# Design review: a nanobody against ribonuclease P protein

A phenylalanine one residue from the C-terminus is the most distinctive feature of this site, an aromatic ring on a surface otherwise rich in lysines and polar loop residues. The target is the ribonuclease P protein component from the Patescibacteria group, and the binder is a 126-residue nanobody (VHH).

Target sequence: MLPKMHRLKSSRDFNKVFKGGKTADNLFLKIKFLKNRQNVTRFGFIIGIKFSKRAAIRNLIKRRLRAAASSLFKETKPGFDIVIWPKEAVKKETDYQALLIHLKGLLNKNDLLFI

Starting design: QVQLVESGGGLVQPGGSLRLSCAASGFSISSSSILGLGWFRQAPGQGLEAVAAIQTGGGYTYYADSVKGRFTISRDNSKNTLYLQMNSLRAEDTAVYYCAATDSDSRSYRRRYAYWGQGTLVTVSS

Predicted structure:
């Protein structure tokens, strides 16, 4: 479970990341990340209708991505706001472990792992 | 001048214990500009592996799966020193151990750790 202090919630904070953040992606995931002033890293998730018109699928993938972030936040460099989008290659069959591997790979490639 | 100096390495038999120290100078390990402190190791012919770390922003500790329950990271801010207590040592723990510190400089997303020590050799051999 991703602790509340590690959740990006407000529209204002999301918009700061959209406007000023760095973008990175792989085949499965896109992230945008921006240094914050909180000294802890916060995660936000964007799973919109462009990804899937079915709310059940959007909620399923959001839950799996949140679980992946929950597994990684202690290993993530503190002080960033990170917004995550699933890309078209993510399907309802894409399990938590696959999303974890791809998220960790993106974080590592962009020097966002604390370790 | 910023400096990290490791000590406490040596030869020890399997099952034994060592305590590594990392004395910092030229900066305070309790400074708000230090986001993390960690121990890394490199065995001969291998890449660098994170062993243990303290994340100051959340108070979280990290341990590699291979050392969980055997190693303990700690610090003494009054002595400006980071420690690694290593118990139940195994041959696979043989490596050069490095301490490192990250800072809060956000100008480079590619920096994980800004400051590194010279390393101290730990040899675990029967």

Every structure and every change in binding here comes from computation, not measurement. Residues are numbered sequentially along each chain, not by an antibody scheme. Each trial makes substitutions in the incumbent, the best binder design so far, and is judged against it.

## Trial 1: R111W/R112L

Replacing two adjacent CDR3 arginines with tryptophan and leucine is expected to reduce affinity. The pair trades two positive charges for hydrophobic bulk. Neither the starting design nor this variant can be placed reliably on the target, so no contact explains the result.

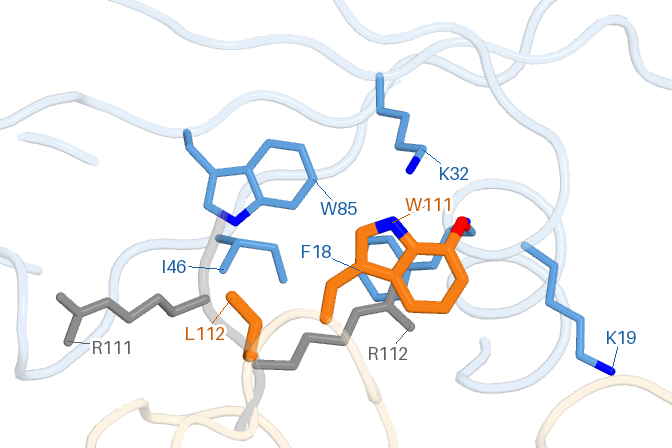
R111W/R112L near target Phe18, Lys19, Lys32, Ile46 and Trp85, with the old binder laid onto the new pose; old side chains are gray, new ones orange and target residues blue. Only one of the repeated predictions is pictured each time, with dashes for its possible hydrogen bonds; the discussion ignores those that don't recur across predictions.

## Trial 2: R112N

With asparagine in place of Arg112, the nanobody is less likely to bind, by the model. Asparagine is still polar, but shorter and uncharged. The binding mode remains uncertain, which leaves the cause open, and the starting design stays the incumbent.

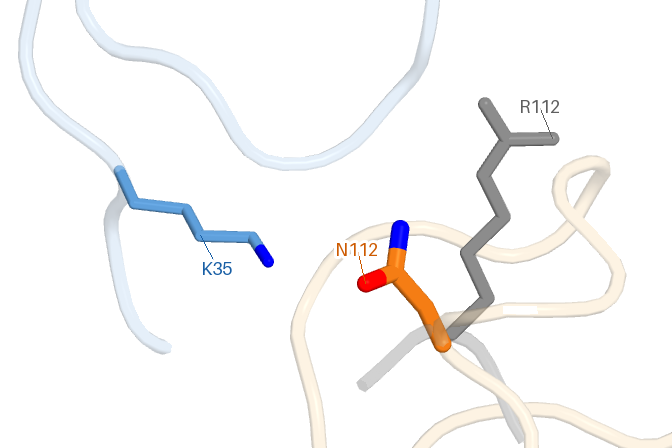
R112N near target Lys35, with the old binder laid onto the new pose.

## Trial 3: T102V

Changing CDR3 Thr102 to valine is expected to enhance affinity. The complex now has a well-defined arrangement, with Val102 resting against target Lys77 and Phe114. Valine keeps threonine's branched shape but has a methyl in place of the hydroxyl, which probably suits an aromatic ring and the hydrocarbon stem of a lysine. T102V is carried forward.

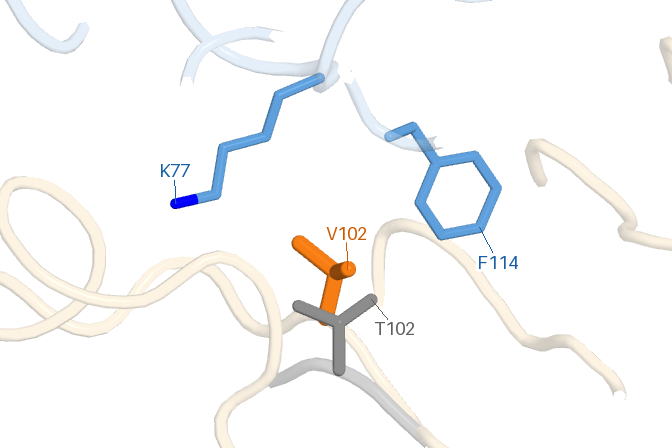
T102V beside target Lys77 and Phe114.

## Trial 4: Y113F

Removing the hydroxyl from CDR3 Tyr113 makes binding less likely, by the model. In the incumbent, the tyrosine lies against target Phe114 and hydrogen-bonds to its backbone. Phenylalanine keeps the ring but cannot make that bond, which may matter in this particular sequence. The variant's placement is too uncertain to confirm it.

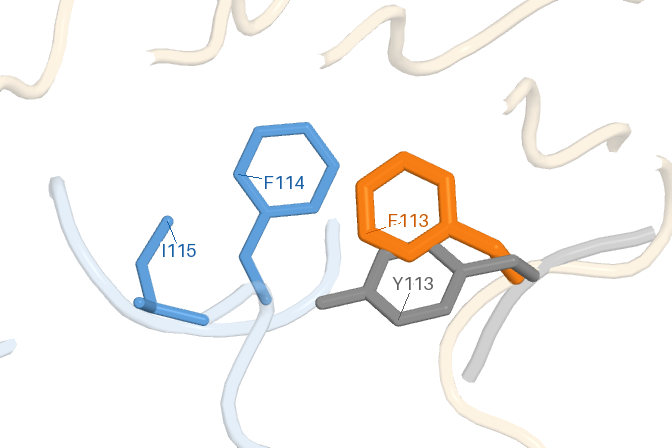
Y113F beside target Phe114 and Ile115.

## Trial 5: R107A/Y113F

Pairing Y113F with alanine at CDR3 position 107 is expected to leave affinity about unchanged. Arg107 has no consistent partner on the target, and Ala107 only grazes target Lys35. Phe113 still meets target Phe114, without the hydrogen bond. Elsewhere, binder Tyr60 loses its packing against target His6, and binder Arg112 its bond to the backbone of target Asn108.

Comparison with trial 4 suggests that R107A offsets the cost of Y113F, perhaps by removing positive charge near a basic surface. The T102V design remains the incumbent.

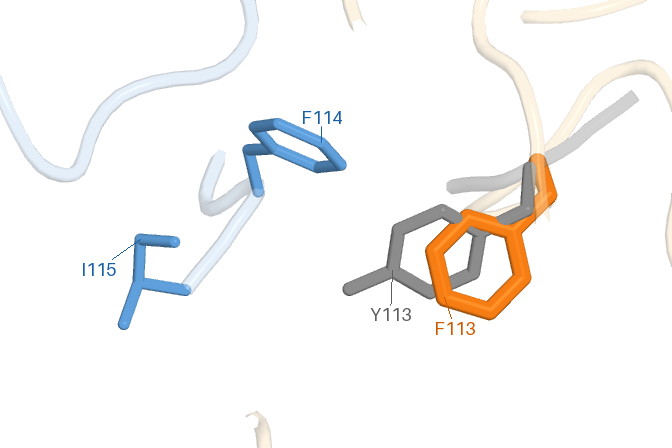
The Y113F substitution of this pair, with target Phe114 and Ile115.

## Trial 6: G36A

Alanine in place of CDR1 Gly36 is expected to reduce affinity. The glycine makes only glancing contact with target Phe114. Alanine adds a methyl and restricts the backbone, but the variant has no dependable binding mode, and the contacts do not explain the loss.

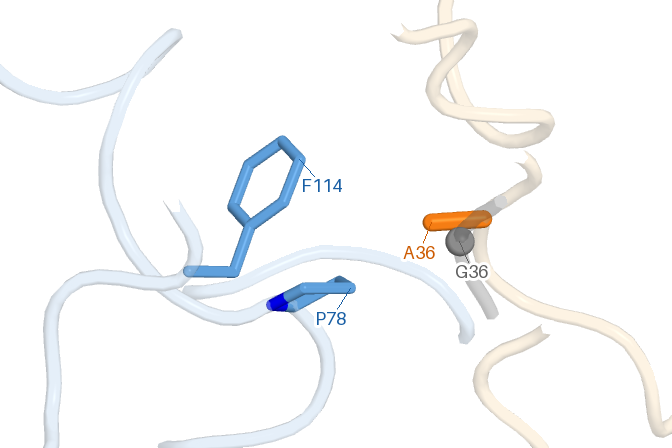
G36A near target Pro78 and Phe114.

## Trial 7: S108D/Y113L

By the model, a CDR3 carrying Asp108 and Leu113 makes the nanobody far less likely to bind. Binder Ser108 hydrogen-bonds to target Lys77 through its own backbone, which aspartate could in principle also do. Leucine gives up both the ring and the hydroxyl that Tyr113 presents to target Phe114. The variant cannot be placed reliably, and the two effects cannot be separated here.

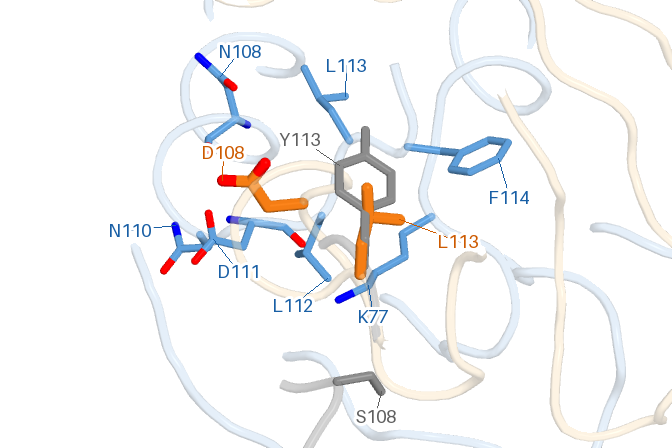
S108D/Y113L laid onto the incumbent's pose, near target residues including Lys77, Asn108, Asp111 and Phe114.

## Trial 8: Y113M

Methionine at binder position 113 is expected to reduce affinity sharply. It is hydrophobic, but offers target Phe114 neither tyrosine's flat face nor its hydrogen bond, and the complex becomes poorly defined. Nonpolar character alone appears insufficient at this position.

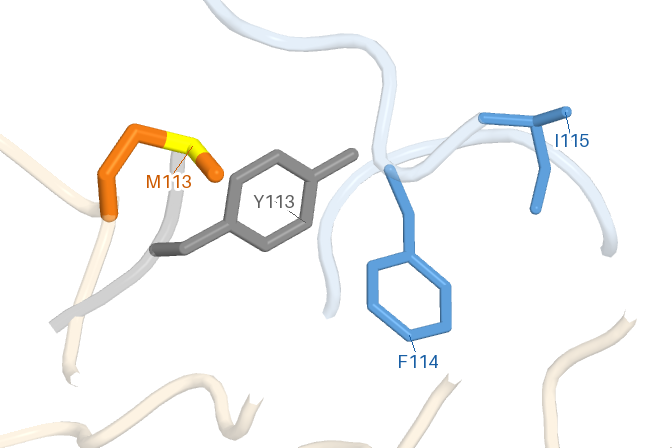
Y113M laid onto the incumbent's pose, beside target Phe114 and Ile115.

## Trial 9: Y113I

With isoleucine replacing Tyr113, the design is much less likely to bind, by the model. A branched aliphatic group replaces the ring that meets target Phe114, and again no clear binding mode emerges. Phenylalanine also lacks the hydroxyl yet costs less than isoleucine or methionine, which points to a preference for an aromatic side chain.

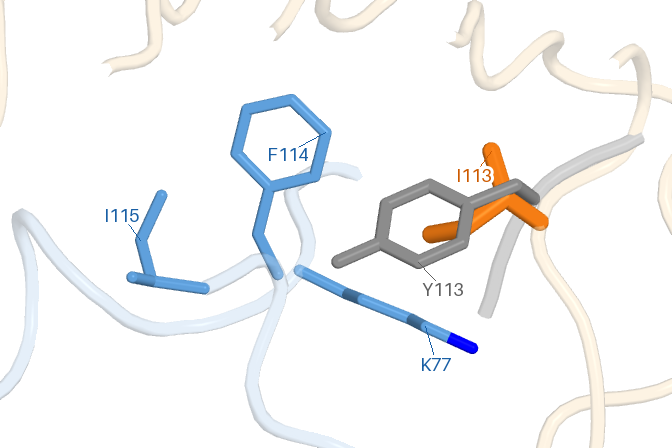
Y113I with target Lys77, Phe114 and Ile115.

## Trial 10: L35W/Y60W

Tryptophans at CDR1 position 35 and CDR2 position 60 are expected to reduce affinity greatly. In the incumbent, Leu35 sits against target Asn39 and Pro78, while Tyr60 hydrogen-bonds to target His6 and nestles among His6, Phe73 and Lys74. The larger indoles may not fit these spaces, though the variant's placement is uncertain and neither substitution can be blamed alone.

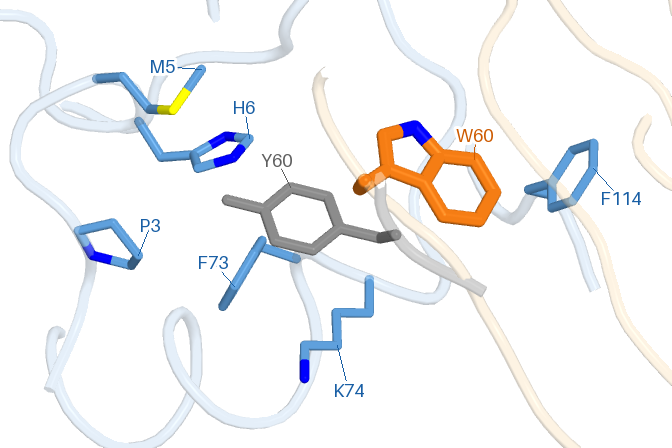
The Y60W substitution of this pair, with target Pro3, Met5, His6, Phe73, Lys74 and Phe114.

## Trial 11: D103M

Exchanging CDR3 Asp103 for methionine leaves the nanobody far less likely to bind, by the model. The aspartate merely brushes target Lys35, so direct contact does not account for so large a drop or for the loss of a defined complex. Its charge may complement the basic target or help shape the arginine-rich CDR3.

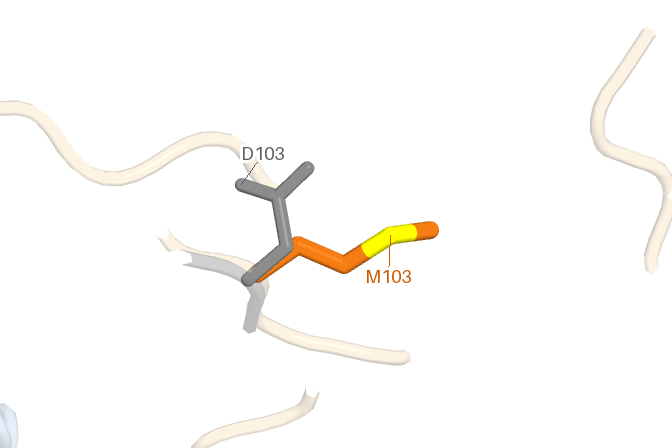
D103M laid onto the incumbent's pose, with no target residue close enough to draw.

## Trial 12: R112G

Cutting binder Arg112 back to glycine is expected to reduce affinity. The arginine forms a salt bridge with target Asp111 and lies against target Asp111 and Leu113. It also hydrogen-bonds to the target's Asn108 side chain and to the backbone at Asn108 and Ile115. Glycine has no side chain to do any of this, a plausible reason why the variant finds no settled position.

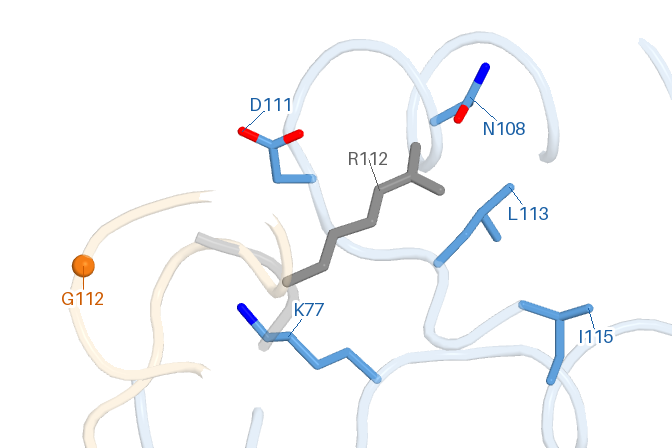
R112G laid onto the incumbent's pose, with target Lys77, Asn108, Asp111, Leu113 and Ile115.

## Trial 13: Q55A/R111G

Shortening CDR2 Gln55 to alanine and CDR3 Arg111 to glycine makes binding much less likely, by the model. Gln55 hydrogen-bonds to the target backbone at Lys74 and Thr76 and contacts target Lys74, Pro78 and Phe114. Binder Arg111 uses its own backbone to bond to target Lys77. Losing the glutamine amide and loosening CDR3 could each contribute, and the poorly defined complex does not distinguish them.

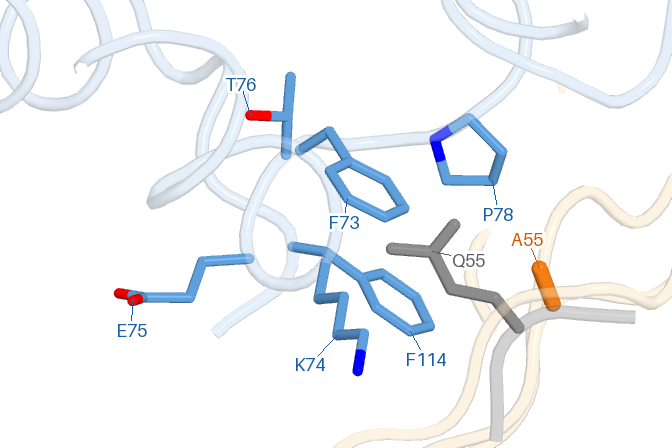
The Q55A substitution of this pair, with target Phe73, Lys74, Glu75, Thr76, Pro78 and Phe114.

## Trial 14: Y60F

Phenylalanine in place of CDR2 Tyr60 is expected to reduce affinity. The ring that meets target His6, Phe73 and Lys74 is retained, but the hydroxyl available to bond with His6 is gone. That bond probably helps locate CDR2, although the variant has no reliable placement to check this against.

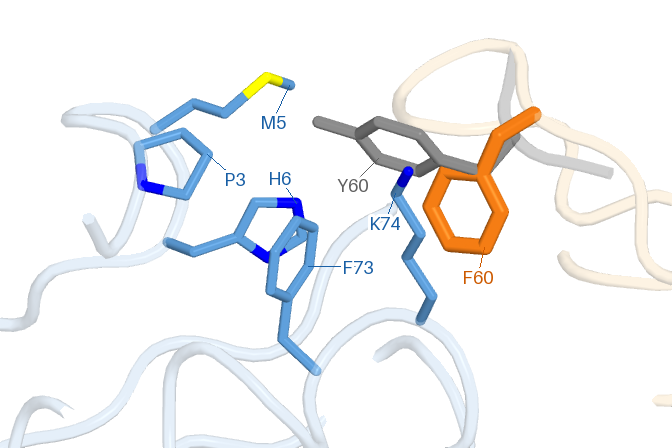
Y60F with target Pro3, Met5, His6, Phe73 and Lys74.

## Trial 15: R112V

By the model, the nanobody is far less likely to bind with valine at position 112. Valine can reproduce neither arginine's salt bridge to target Asp111 nor its side-chain hydrogen bonds, and the binding mode becomes uncertain. The penalty exceeds that of glycine, possibly because branching close to the backbone also strains the loop.

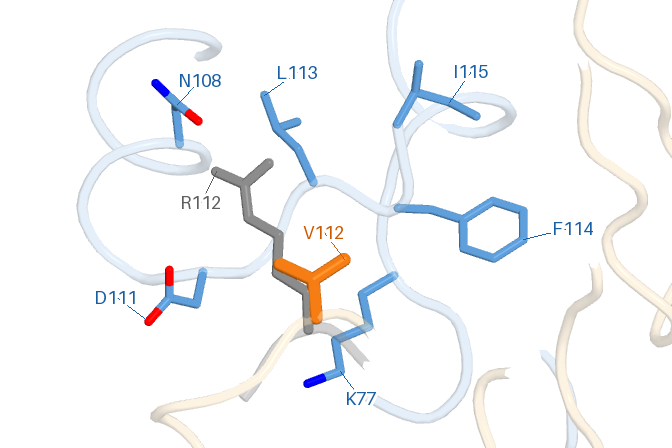
R112V among target Lys77, Asn108, Asp111, Leu113, Phe114 and Ile115.

## Trial 16: G36A/Y113F

Combining Ala36 in CDR1 with Phe113 in CDR3 is expected to enhance affinity greatly. Ala36 packs against target Phe114, which glycine only skims, and Phe113 keeps its contact with that residue while giving up the hydrogen bond.

Other CDR3 contacts change too. The backbone of binder Arg110 gains a bond to target Lys77, and binder Arg111 settles against target Lys35 despite their like charges. Binder Val102 loses contact with target Lys77 and Phe114, and the backbone of binder Ser104 no longer bonds to target Lys35.

Each substitution is unfavorable alone, so the gain belongs to the pair. One reading is that removing the hydroxyl lets the loops resettle around target Phe114 in a way that accommodates the new methyl. G36A/T102V/Y113F becomes the incumbent.

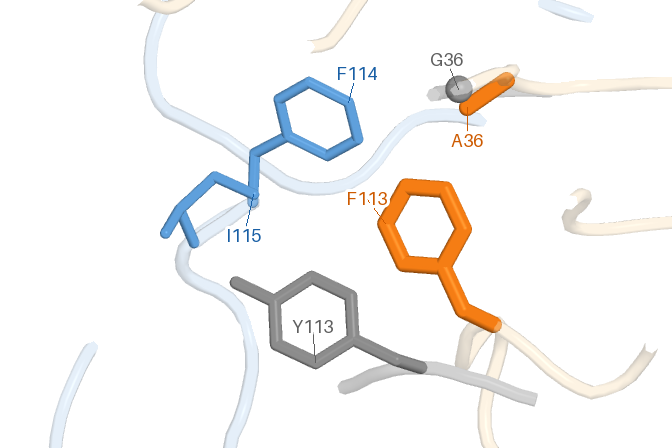
G36A/Y113F beside target Phe114 and Ile115.

## Trial 17: G57V

Valine in place of CDR2 Gly57 is expected to reduce affinity steeply. The glycine lightly touches target Met5, Asn39 and Val40. Valine presses against Val40, and the nanobody shifts. Binder Gln55 loses its bond to the backbone of target Thr76 and its packing with target Pro78 and Phe114.

In exchange, Gln55 bonds to the backbone of target Phe73, binder Tyr62 meets target Glu75, and binder Val102 regains target Phe114. These gains apparently do not make up for displacing CDR2, and the incumbent keeps its glycine.

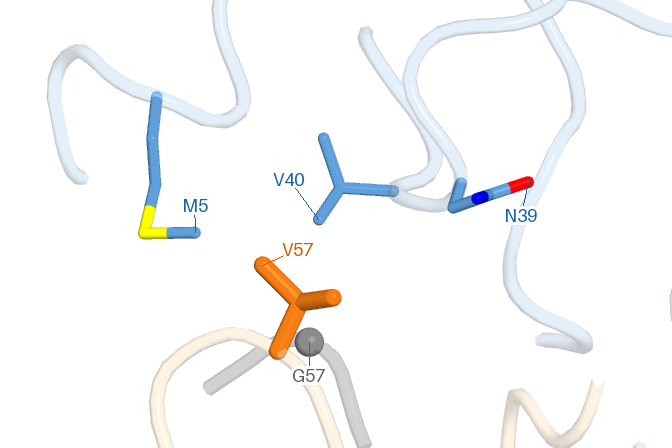
G57V with target Met5, Asn39 and Val40.

## Trial 18: V102M

Lengthening CDR3 Val102 to methionine makes the nanobody more likely to bind, by the model. In the incumbent, valine has no lasting contact with the target, whereas methionine reaches target Lys77, Pro78 and Phe114. Its longer, flexible side chain probably spans a gap that valine no longer closes. Binder Arg111 also gains packing against target Lys77 and a hydrogen bond to it from its own backbone. V102M is carried forward.

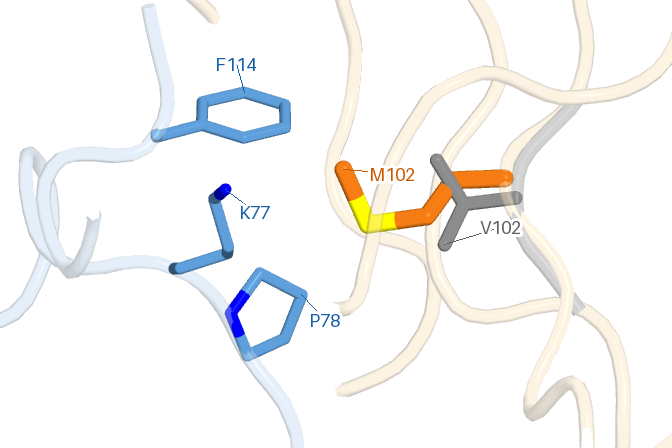
V102M beside target Lys77, Pro78 and Phe114.

## The resulting design

The best design is that of trial 18, which differs from the start by G36A/T102M/Y113F. It is far more likely to bind than the starting design, by the model, and its interface is predicted with confidence.

Final sequence: QVQLVESGGGLVQPGGSLRLSCAASGFSISSSSILALGWFRQAPGQGLEAVAAIQTGGGYTYYADSVKGRFTISRDNSKNTLYLQMNSLRAEDTAVYYCAAMDSDSRSYRRRFAYWGQGTLVTVSS

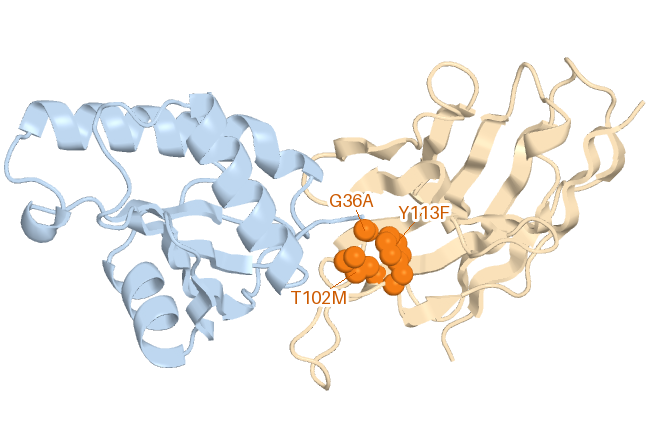
The whole final complex, with the target pale blue, the binder pale orange and the side chains that differ from the start as orange spheres.

## What this target wants from a binder

The predictions favor a nonpolar enclosure around target Phe114, formed by binder Ala36, Ala53, Tyr62, Met102 and Phe113, with Gln55 alongside. Position 113 does best with an aromatic ring, and phenylalanine there brings a gain only with Ala36 among the combinations tried, so the two belong together. Position 102 favors a hydrophobic side chain long enough to reach target Lys77 and Pro78 as well.

Around this core, the predictions favor keeping specific polar groups: binder Tyr60 for target His6, and binder Arg112 for target Asp111. Binder Gln55 holds the target backbone at Lys74 and Thr76, Arg111 holds it at Asn36 and Gly79, and Leu35 covers target Asn39 and Pro78, although these three binder residues are varied only in pairs.

The changes to avoid, by the model, are nonaromatic residues at binder position 113, shorter uncharged residues at 112, loss of the Tyr60 hydroxyl, and tryptophans at 35 and 60 together. Light contact does not make a position free to vary: valine at 57 and methionine at 103 both carry large predicted penalties, so the predictions favor leaving Gly57 small and Asp103 acidic.